User: The target is a glyoxalase-like domain-containing protein from Mycobacteriales.

Target sequence: MPDTTVSFDHLIHWVDDLDDAVAGYRAAGFPVDMALAMPGFRNAAWGVDDARYVELATVDDWDAVTTSPYARGVAALRPGIDALDGSGLLTFAVDVPDTRAVGDRLQAAGHEIEVVEVHFAEQNAGFVEVFVRDVPPHFPFFITYDPPRAELARRRAEHRAAEGITSAGRPDLVALLVRTDDPEADAQRMADFVGCARSANTVRLAGAEIRFVAGAPSGLHGFVVRGRERTGEQFSVAGATLVDG

Starting minibinder: SDREKLLQLYLLGAFLSYYGPFEKEYNYIMEELQELIENSDDEDVRKEAKELKEEYKEYYAEYKERRKEER

Predicted complex (target, then binder):
């Protein structure tokens, strides 16, 4: 049957104060751009490359966000947001060829699924997301872009080249760090959930690893970066631990 | 509806945040917001469109300055 590639797409860093978090990442050498606000919801992002990124997100008005076009996505994320009780790494997205097929598989396995579809007619572009509400908050959600992510990445690369914008010196994201009571068992659970390979305490996606380590509290704790001319050091931005790998 | 159009413009702006706005997409959003400001019968839509237009203008100016610093 056709091989289904599963790829790391983006990490969500939930923050209490977006402006401070943006400044913190920029000071550490990450090229963060603000997004346009939606009712009650603000975000920003920095690109790892033309396909993968880290999103900084917050809600500044929980009543207003219910009228937002992304209200269902925020609602799906809310249990994890509440569990963070402040700034921290919330969850991540996995790019798949057909998110609806992933949703059907997980629903058939008994999971509660939330589907969010966005389409921009004039741009002939959009995405479908599938959230799973009955798993630990750090388990990923799934996204499929239309046109496919590889094509959107190609368009981004062409735009940067046309404007003379270099990606030289950009930090790379290589791994996510998850604390858990049982690293090998939880790595297996996540690998089965996503539909991808596992080696010991590590889940392998195209474009990133998910490394499970023994510890508490359970959940996403940090992530590993490269390209900052440092090795083995750790530092904090807005409640997240970053490790120079 | 005018409300639905406004919400789609919010989403497009957010979708472009990583992507960066191309001048064509910026102009499209600004033109559609101006149409809502001038023609919508919904006072709340007109007010929100005006606020978003000013916010997006500031966003685009900052984006262009950030890109100059990265060159």
């Amino acid at each position: 049957m056709p091989d289904t590639t599963v790829s790391f797409d983006h990490l969500i860093h939930w923050v209490d104060d977006l402006d401070d978090a943006v400044a913190g990442y920029r000071a550490a050498g990450f090229p963060v751009d603000m997004a346009l606000a939606m009712p009650g919801f603000r975000n920003a992002a920095w690109g790892v490359d033309d396909a993968r990124y880290v999103e900084l997100a917050t809600v500044d008005d929980w009543d207003a966000v219910t009228t937002s076009p992304y209200a269902r996505g925020v609602a799906a994320l809310r249990p994890g947001i509440d569990a963070l009780d402040g700034s921290g790494l919330l969850t991540f997205a996995v790019d798949v060829p057909d998110t609806r097929a992933v949703g059907d598989r997980l629903q058939a396995a008994g999971h509660e699924i939330e589907v969010v579809e966005v389409h921009f007619a004039e741009q002939n572009a959009g995405f479908v997301e599938v959230f799973v509400r009955d798993v630990p908050p750090h388990f990923p959600f799934f996204i499929t872009y239309d046109p496919p992510r590889a094509e959107l990445a190609r368009r981004r690369a062409e735009h940067r080249a046309a404007e003379g914008i270099t990606s030289a010196g950009r930090p790379d994201l290589v791994a996510l760090l998850v604390r858990t009571d049982d690293p090998e068992a939880d790595a297996q659970r996540m690998a089965d959930f996503v539909g991808c390979a596992r080696s010991a305490n590590t889940v392998r996606l195209a474009g990133a690893e998910i490394r499970f380590v023994a510890g508490a509290p359970s959940g996403l704790h940090g992530f590993v970066v490269r390209g900052r001319e440092r090795t083995g050091e750790q530092f904090s931005v807005a409640g997240a631990t970053l490790v120079d790998g | 509806s005018d409300r639905e159009k406004l919400l789609q413009l919010y989403l497009l702006g957010a979708f472009l945040s990583y992507y960066g706005p191309f001048e064509k997409e910026y102009n499209y959003i600004m033109e559609e917001l101006q149409e809502l400001i001038e023609n919508s019968d919904d006072e709340d839509v007109r007010k929100e469109a005006k606020e978003l237009k000013e916010e997006y203008k500031e966003y685009y100016a900052e984006y262009k300055e950030r890109r100059k610093e990265e060159r």

All structures and outcomes here come from computation, not experiment.

Would the binder bind better or worse after Tyr19Phe+Leu52Ala?

Reply: Far better, by prediction, so this candidate becomes the working design. Tyr19, in the binder's first helix, rests only on target Arg156, whereas Phe19 also reaches target Gly47 and Asp49 through Tyr53. Losing the hydroxyl may let the ring settle deeper. Ala52 largely gives up target Leu36, and neither mutation is tested alone.

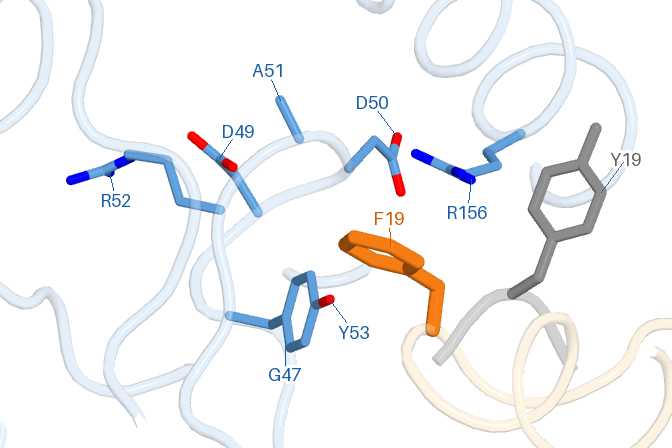
Tyr19Phe, old side chain gray and new orange, with target residues including Asp50, Tyr53 and Arg156 in blue. Only one of the repeated predictions is pictured each time, with dashes for its possible hydrogen bonds; the text counts only contacts that most of the models share.

User: Would Ala14Asn help or hurt the interaction?

Reply: Neither, really, in the model, and the working design stays. Ala14 only grazes the target, while Asn14 packs against target Met38 and hydrogen-bonds to Asn43 and the Leu36 backbone. The cost of burying an amide may offset those bonds.

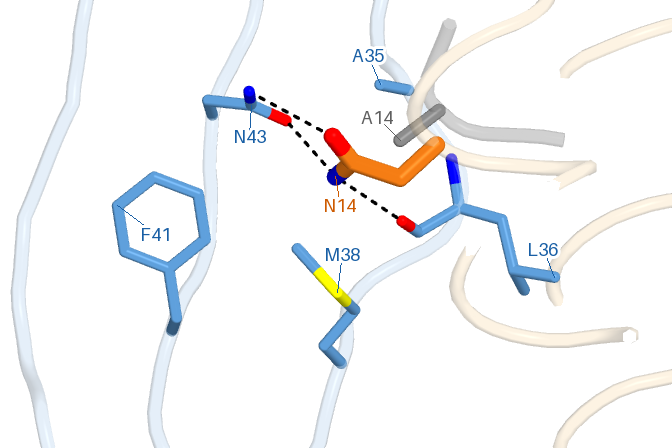
Ala14Asn beside target Leu36, Met38 and Asn43.

User: How does Glu55Arg alter the way the binder recognises the target?

Reply: Predicted recognition is unchanged, so Glu55 stays. The glutamate touches target Leu36 and hydrogen-bonds to the Ala37 backbone; arginine finds no lasting partner. A new bond from binder Tyr63 to the target's Met34 backbone may compensate.

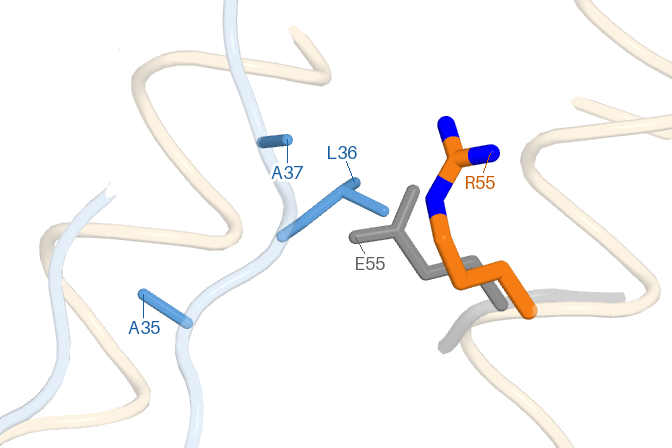
Glu55Arg beside target Ala35, Leu36 and Ala37.

User: True or false: Phe19Trp+Glu62Tyr+Tyr63Asn strengthens binding.

Reply: False; computed binding is essentially unchanged, and the candidate is set aside. Trp19 trades much of phenylalanine's site for target Tyr145, Arg149 and Leu152. Positions 62 and 63, previously marginal, gain hydrogen bonds to target Arg26 and the Met34 backbone respectively. Gains and losses may cancel.

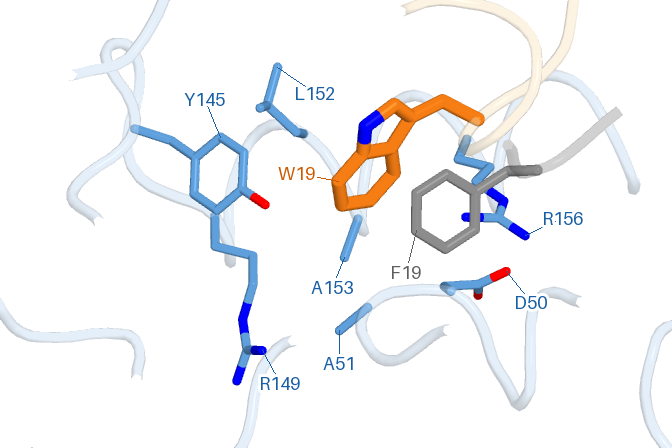
Phe19Trp among target Ala51, Tyr145, Arg149, Leu152 and Arg156.

User: Would Leu11Ile+Phe19Thr be considered affinity-maturing?

Reply: No, it erodes predicted affinity and is dropped. Ile11 keeps target Pro69 and Phe120 but loses Met38 and Val118, while Thr19 retains only target Arg156. Thinner packing at either position could be responsible.

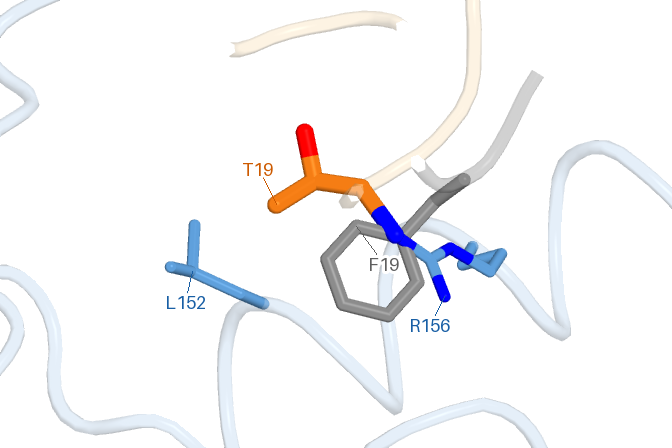
Phe19Thr near target Leu152 and Arg156, with the old binder overlaid on the new pose.

User: Would binding be better or worse after Leu7Val+Tyr18Thr?

Reply: Worse, the prediction says, so neither is kept. Val7 touches target Pro69 as leucine does. Thr18 still meets target Ala45 and Tyr53 but loses tyrosine's packing and hydrogen bond with Asn43, a plausible source of the decline.

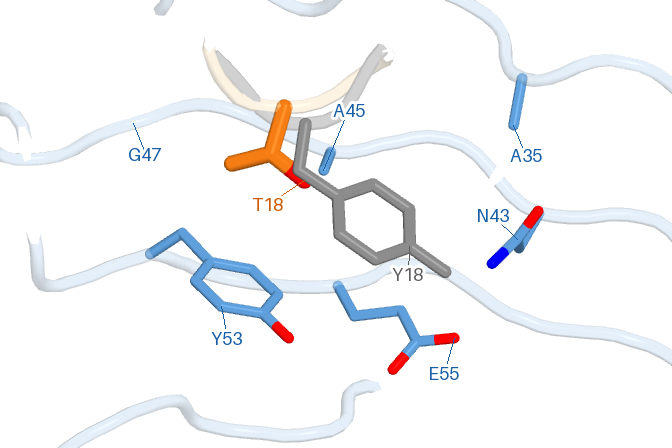
Tyr18Thr beside target Asn43, Ala45 and Tyr53.

User: Would Gln8Tyr+Leu11Tyr+Tyr28Leu help or hurt?

Reply: It is predicted to hurt badly, and is discarded. Tyr8 improves on glutamine's glancing contact, packing against target Phe120 and hydrogen-bonding to Gln123. However, Tyr11 loses target Met38, Val118 and Phe120, and Leu28 loses target Glu122. Tyrosine may fit leucine's hydrophobic site poorly, though its effect is not isolated.

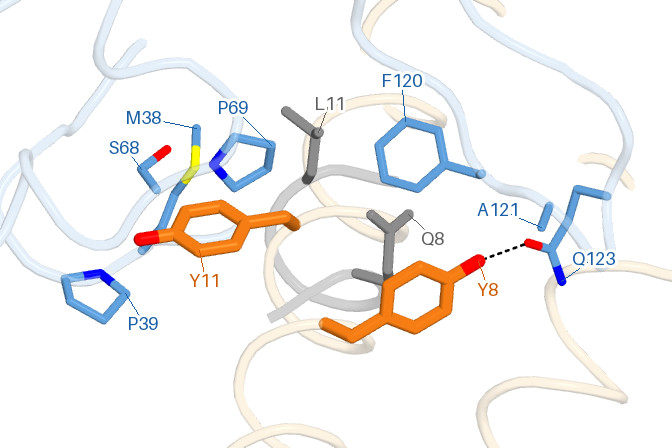
Leu11Tyr and Gln8Tyr near target Met38, Pro69, Phe120 and Gln123.

User: How does Tyr18Leu+Phe22Glu alter recognition?

Reply: Modelled recognition worsens, so the working design stands. Leu18 keeps target Tyr53 but loses Asn43 and Ala45. In the binder's loop, Glu22 keeps target His159 but loses Arg156 and Arg160. Binder Phe19 also sheds contacts, and either mutation could be to blame.

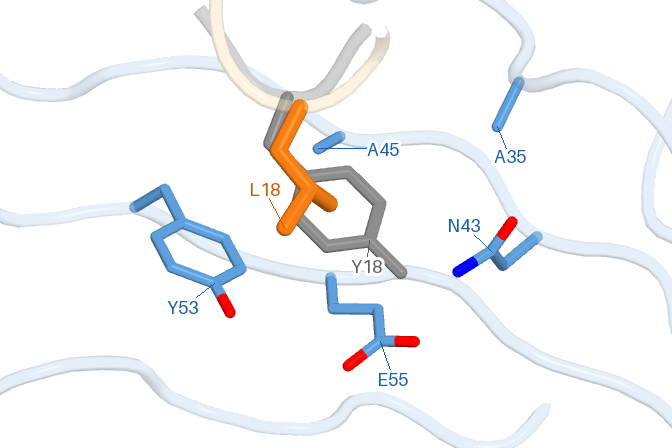
Tyr18Leu beside target Asn43, Ala45 and Tyr53.

User: True or false: Phe22Thr strengthens binding.

Reply: True, predicted binding improves, and Thr22 joins the working design. Like glutamate, threonine keeps only target His159, giving up the ring's contacts with Arg156 and Arg160. The contacts do not explain the gain; perhaps a small, uncharged residue suits this loop.

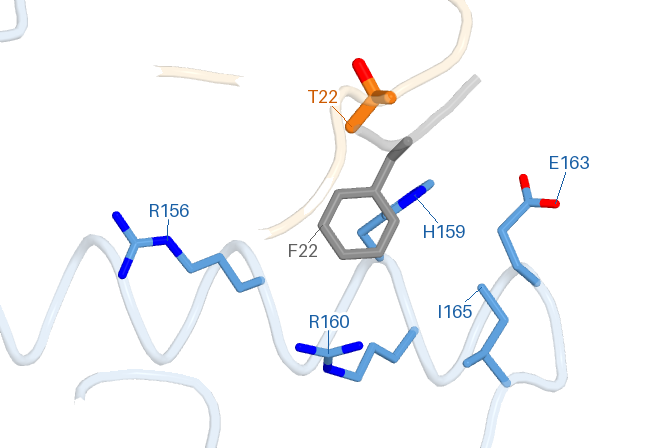
Phe22Thr near target Arg156, His159 and Arg160.

User: With Thr22 in place, would Ala14Asn be affinity-maturing?

Reply: No, here it erodes computed affinity and is left out. Asn14 again bonds to target Asn43 and the Leu36 backbone, which alanine only brushes, but binder Tyr18 loses its packing against target Asn43 and Ala45. Positions 14 and 18, a helical turn apart, may compete for room.

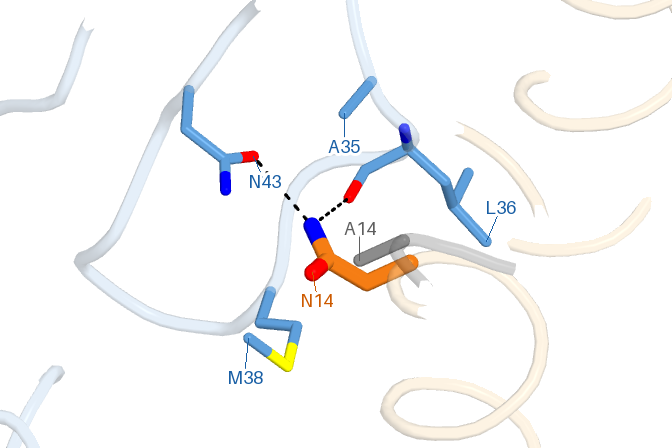
Ala14Asn with target Ala35, Leu36, Met38 and Asn43.

User: Would the binder bind better or worse after Ala14Asn+Tyr18Leu+Met30Ile?

Reply: Better, as modelled, and all three enter the working design. Asn14 makes the same hydrogen bonds, and binder Ser17 bonds to the target's Leu36 backbone. Leu18 touches only target Tyr53, plausibly leaving Asn43 free for the asparagine. Position 30, in the second helix, has no stable target contact before or after, but could contribute indirectly. Mutations from losing candidates can thus succeed in different company.

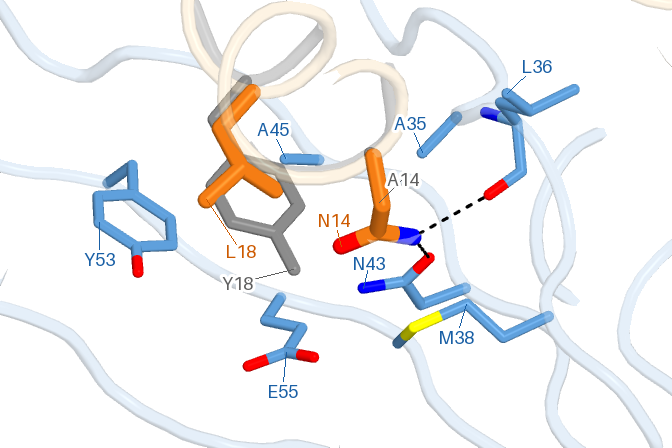
Tyr18Leu and Ala14Asn beside target Leu36, Met38, Asn43 and Tyr53.

User: Would Leu11Tyr+Ser17Asn help or hurt the interaction?

Reply: Hurt, by a large predicted margin, so both are dropped. Asn17 preserves serine's contacts, and Tyr11 keeps leucine's while adding target Tyr70. Yet binder Phe15 loses target Tyr145, and binder Phe19 loses target Asp50 and Ala51. The bulkier tyrosine may unseat the helix, although Asn17 could share the blame.

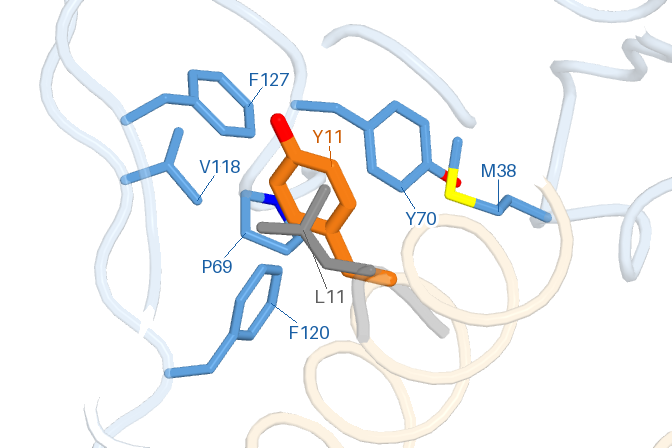
Leu11Tyr among target Met38, Pro69, Tyr70, Val118 and Phe120.

User: How does Phe15Gly alter recognition of the target?

Reply: Recognition is expected to worsen, so Phe15 stays. Its ring lies against an aromatic patch of target Phe120, Phe127 and Tyr145. Glycine loses all of that packing and may also loosen the helix.

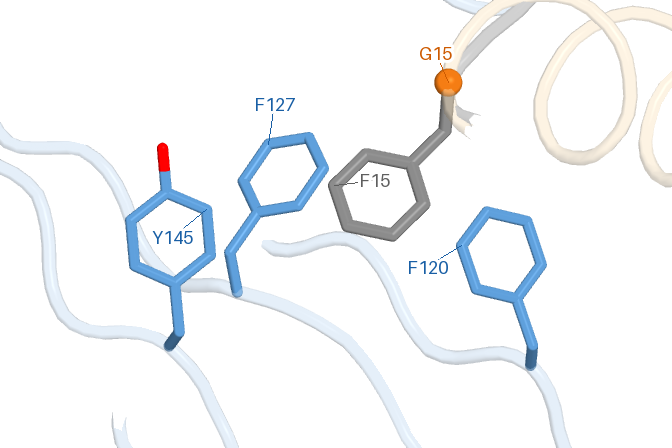
Phe15Gly facing target Phe120, Phe127 and Tyr145.

User: True or false: Leu7Phe+Phe15Met strengthens binding.

Reply: False; modelled binding is about the same, and neither is adopted. Phe7 keeps target Pro69 and adds Pro39, while Met15 holds target Phe120 and Phe127 but loses Tyr145. Methionine may be an adequate hydrophobic substitute, or Phe7 may cover a loss.

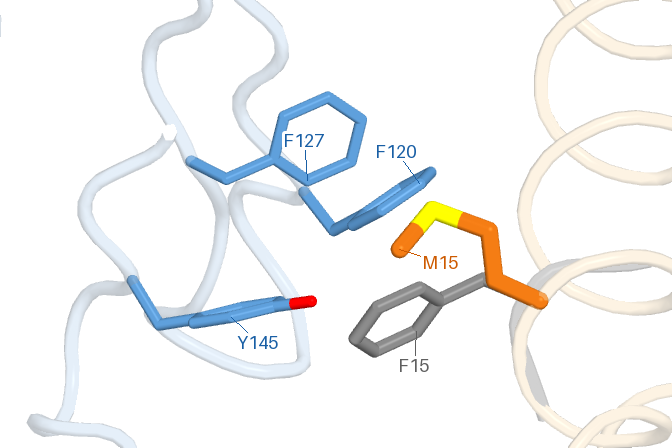
Phe15Met facing target Phe120, Phe127 and Tyr145.

User: Would Asn14Ile+Tyr63Met+Lys64Arg count as affinity-maturing?

Reply: No, predicted affinity falls, and the candidate is rejected. Ile14 packs against target Met38 and Phe41 but cannot make asparagine's hydrogen bonds, and binder Ser17 loses its bond too. That seems the likeliest cause, since Met63 gains packing against target Asp33 and Arg64 preserves the salt bridge to target Glu163.

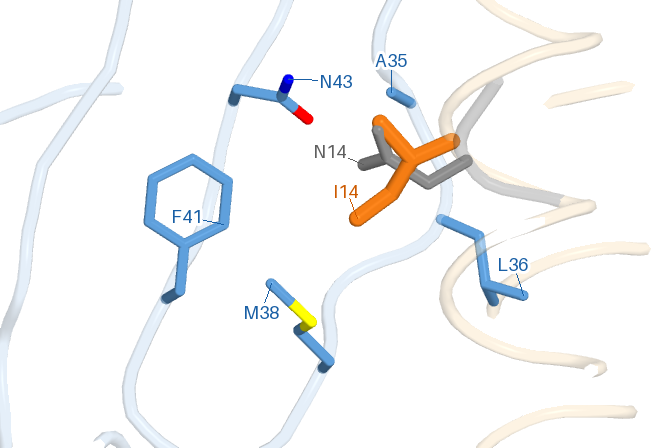
Asn14Ile beside target Leu36, Met38, Phe41 and Asn43.

User: Would binding be better or worse after Ala52Val+Glu55Ala+Glu70Lys?

Reply: Worse, by prediction, leaving the working design unchanged. Lys70 loses glutamate's salt bridge to target Arg170 and the backbone hydrogen bond with Thr166. Ala55 loses the bond to target Ala37, and position 52 has little contact either way. Since Glu55Arg is tolerated on an earlier design, the charge reversal at 70 is a reasonable but unproven suspect.

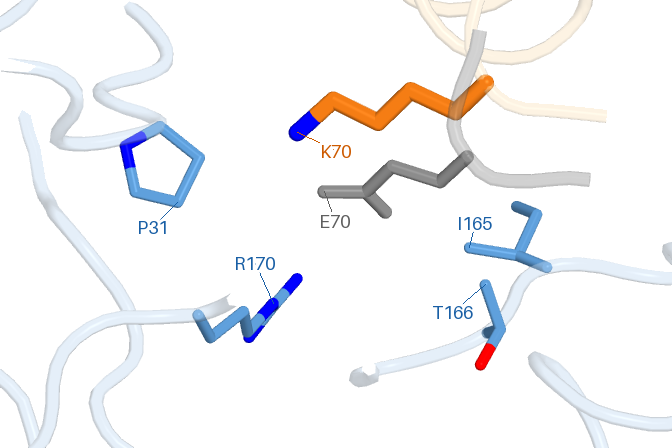
Glu70Lys near target Pro31, Thr166 and Arg170.

User: Would Leu12Met+Arg66Tyr help or hurt?

Reply: Hurt, in the model, so neither carries forward. Met12 keeps leucine's contacts with target Phe120 and Gln123. Tyr66 removes a positive charge beside target Arg26 and bonds to the Val32 backbone, which looks favorable locally. Losses elsewhere may outweigh that: binder Phe15 leaves target Tyr145, and binder Glu55 leaves target Leu36 and Ala37.

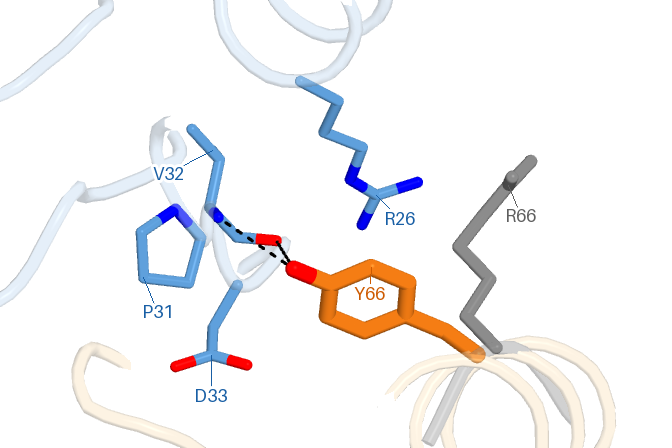
Arg66Tyr near target Arg26 and Val32, with the old binder overlaid on the new pose.

User: How does Tyr59Thr alter recognition?

Reply: Computed recognition is unchanged, and Tyr59 stays. The tyrosine lies against target Met34 and Ala35, which threonine scarcely reaches, so this packing appears dispensable.

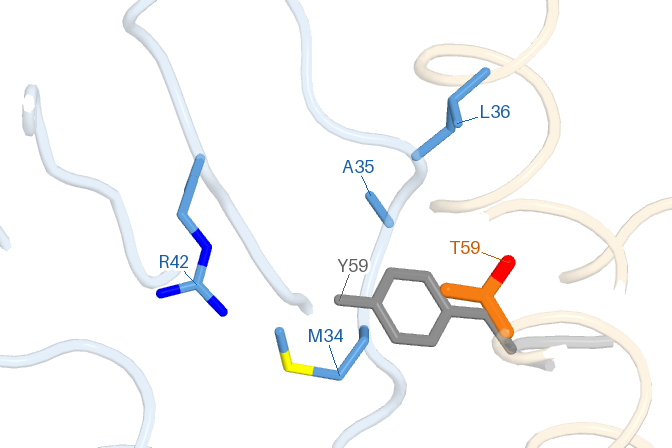
Tyr59Thr beside target Met34 and Ala35.

User: Which design comes out best overall?

Reply: The one carrying Ala14Asn+Tyr18Leu+Tyr19Phe+Phe22Thr+Met30Ile+Leu52Ala. It is predicted to bind far better than the start, and its interface is modelled with confidence.

Final sequence: SDREKLLQLYLLGNFLSLFGPTEKEYNYIIEELQELIENSDDEDVRKEAKEAKEEYKEYYAEYKERRKEER

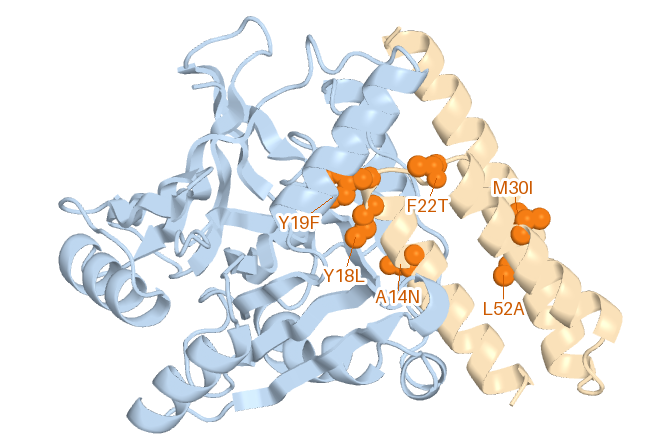
The whole final complex, target pale blue and binder pale orange, with side chains that differ from the start as orange spheres.

User: What does this target want from a binder?

Reply: The predictions favor a closely fitted, largely hydrophobic first helix: Leu11 against target Met38, Pro69, Val118 and Phe120; Phe15, or possibly methionine, on the aromatic patch; and Phe19 by target Tyr53 and Arg156. They favor Asn14, bonded to target Asn43 and the Leu36 backbone, when Leu18 and Ile30 accompany it, and threonine over phenylalanine at loop position 22.

In the third helix, the favored design pairs binder Lys64, Arg67 and Glu70 with target Glu163, Asp33 and Arg170 respectively, while binder positions 55 and 59 tolerate some change.

The predictions argue against glycine at 15 and against adding Asn14 while Tyr18 remains. Tyrosine at 11, threonine at 18 or 19, isoleucine at 11 or 14, tyrosine at 66 and lysine at 70 also look unfavorable, though each appears only alongside other mutations.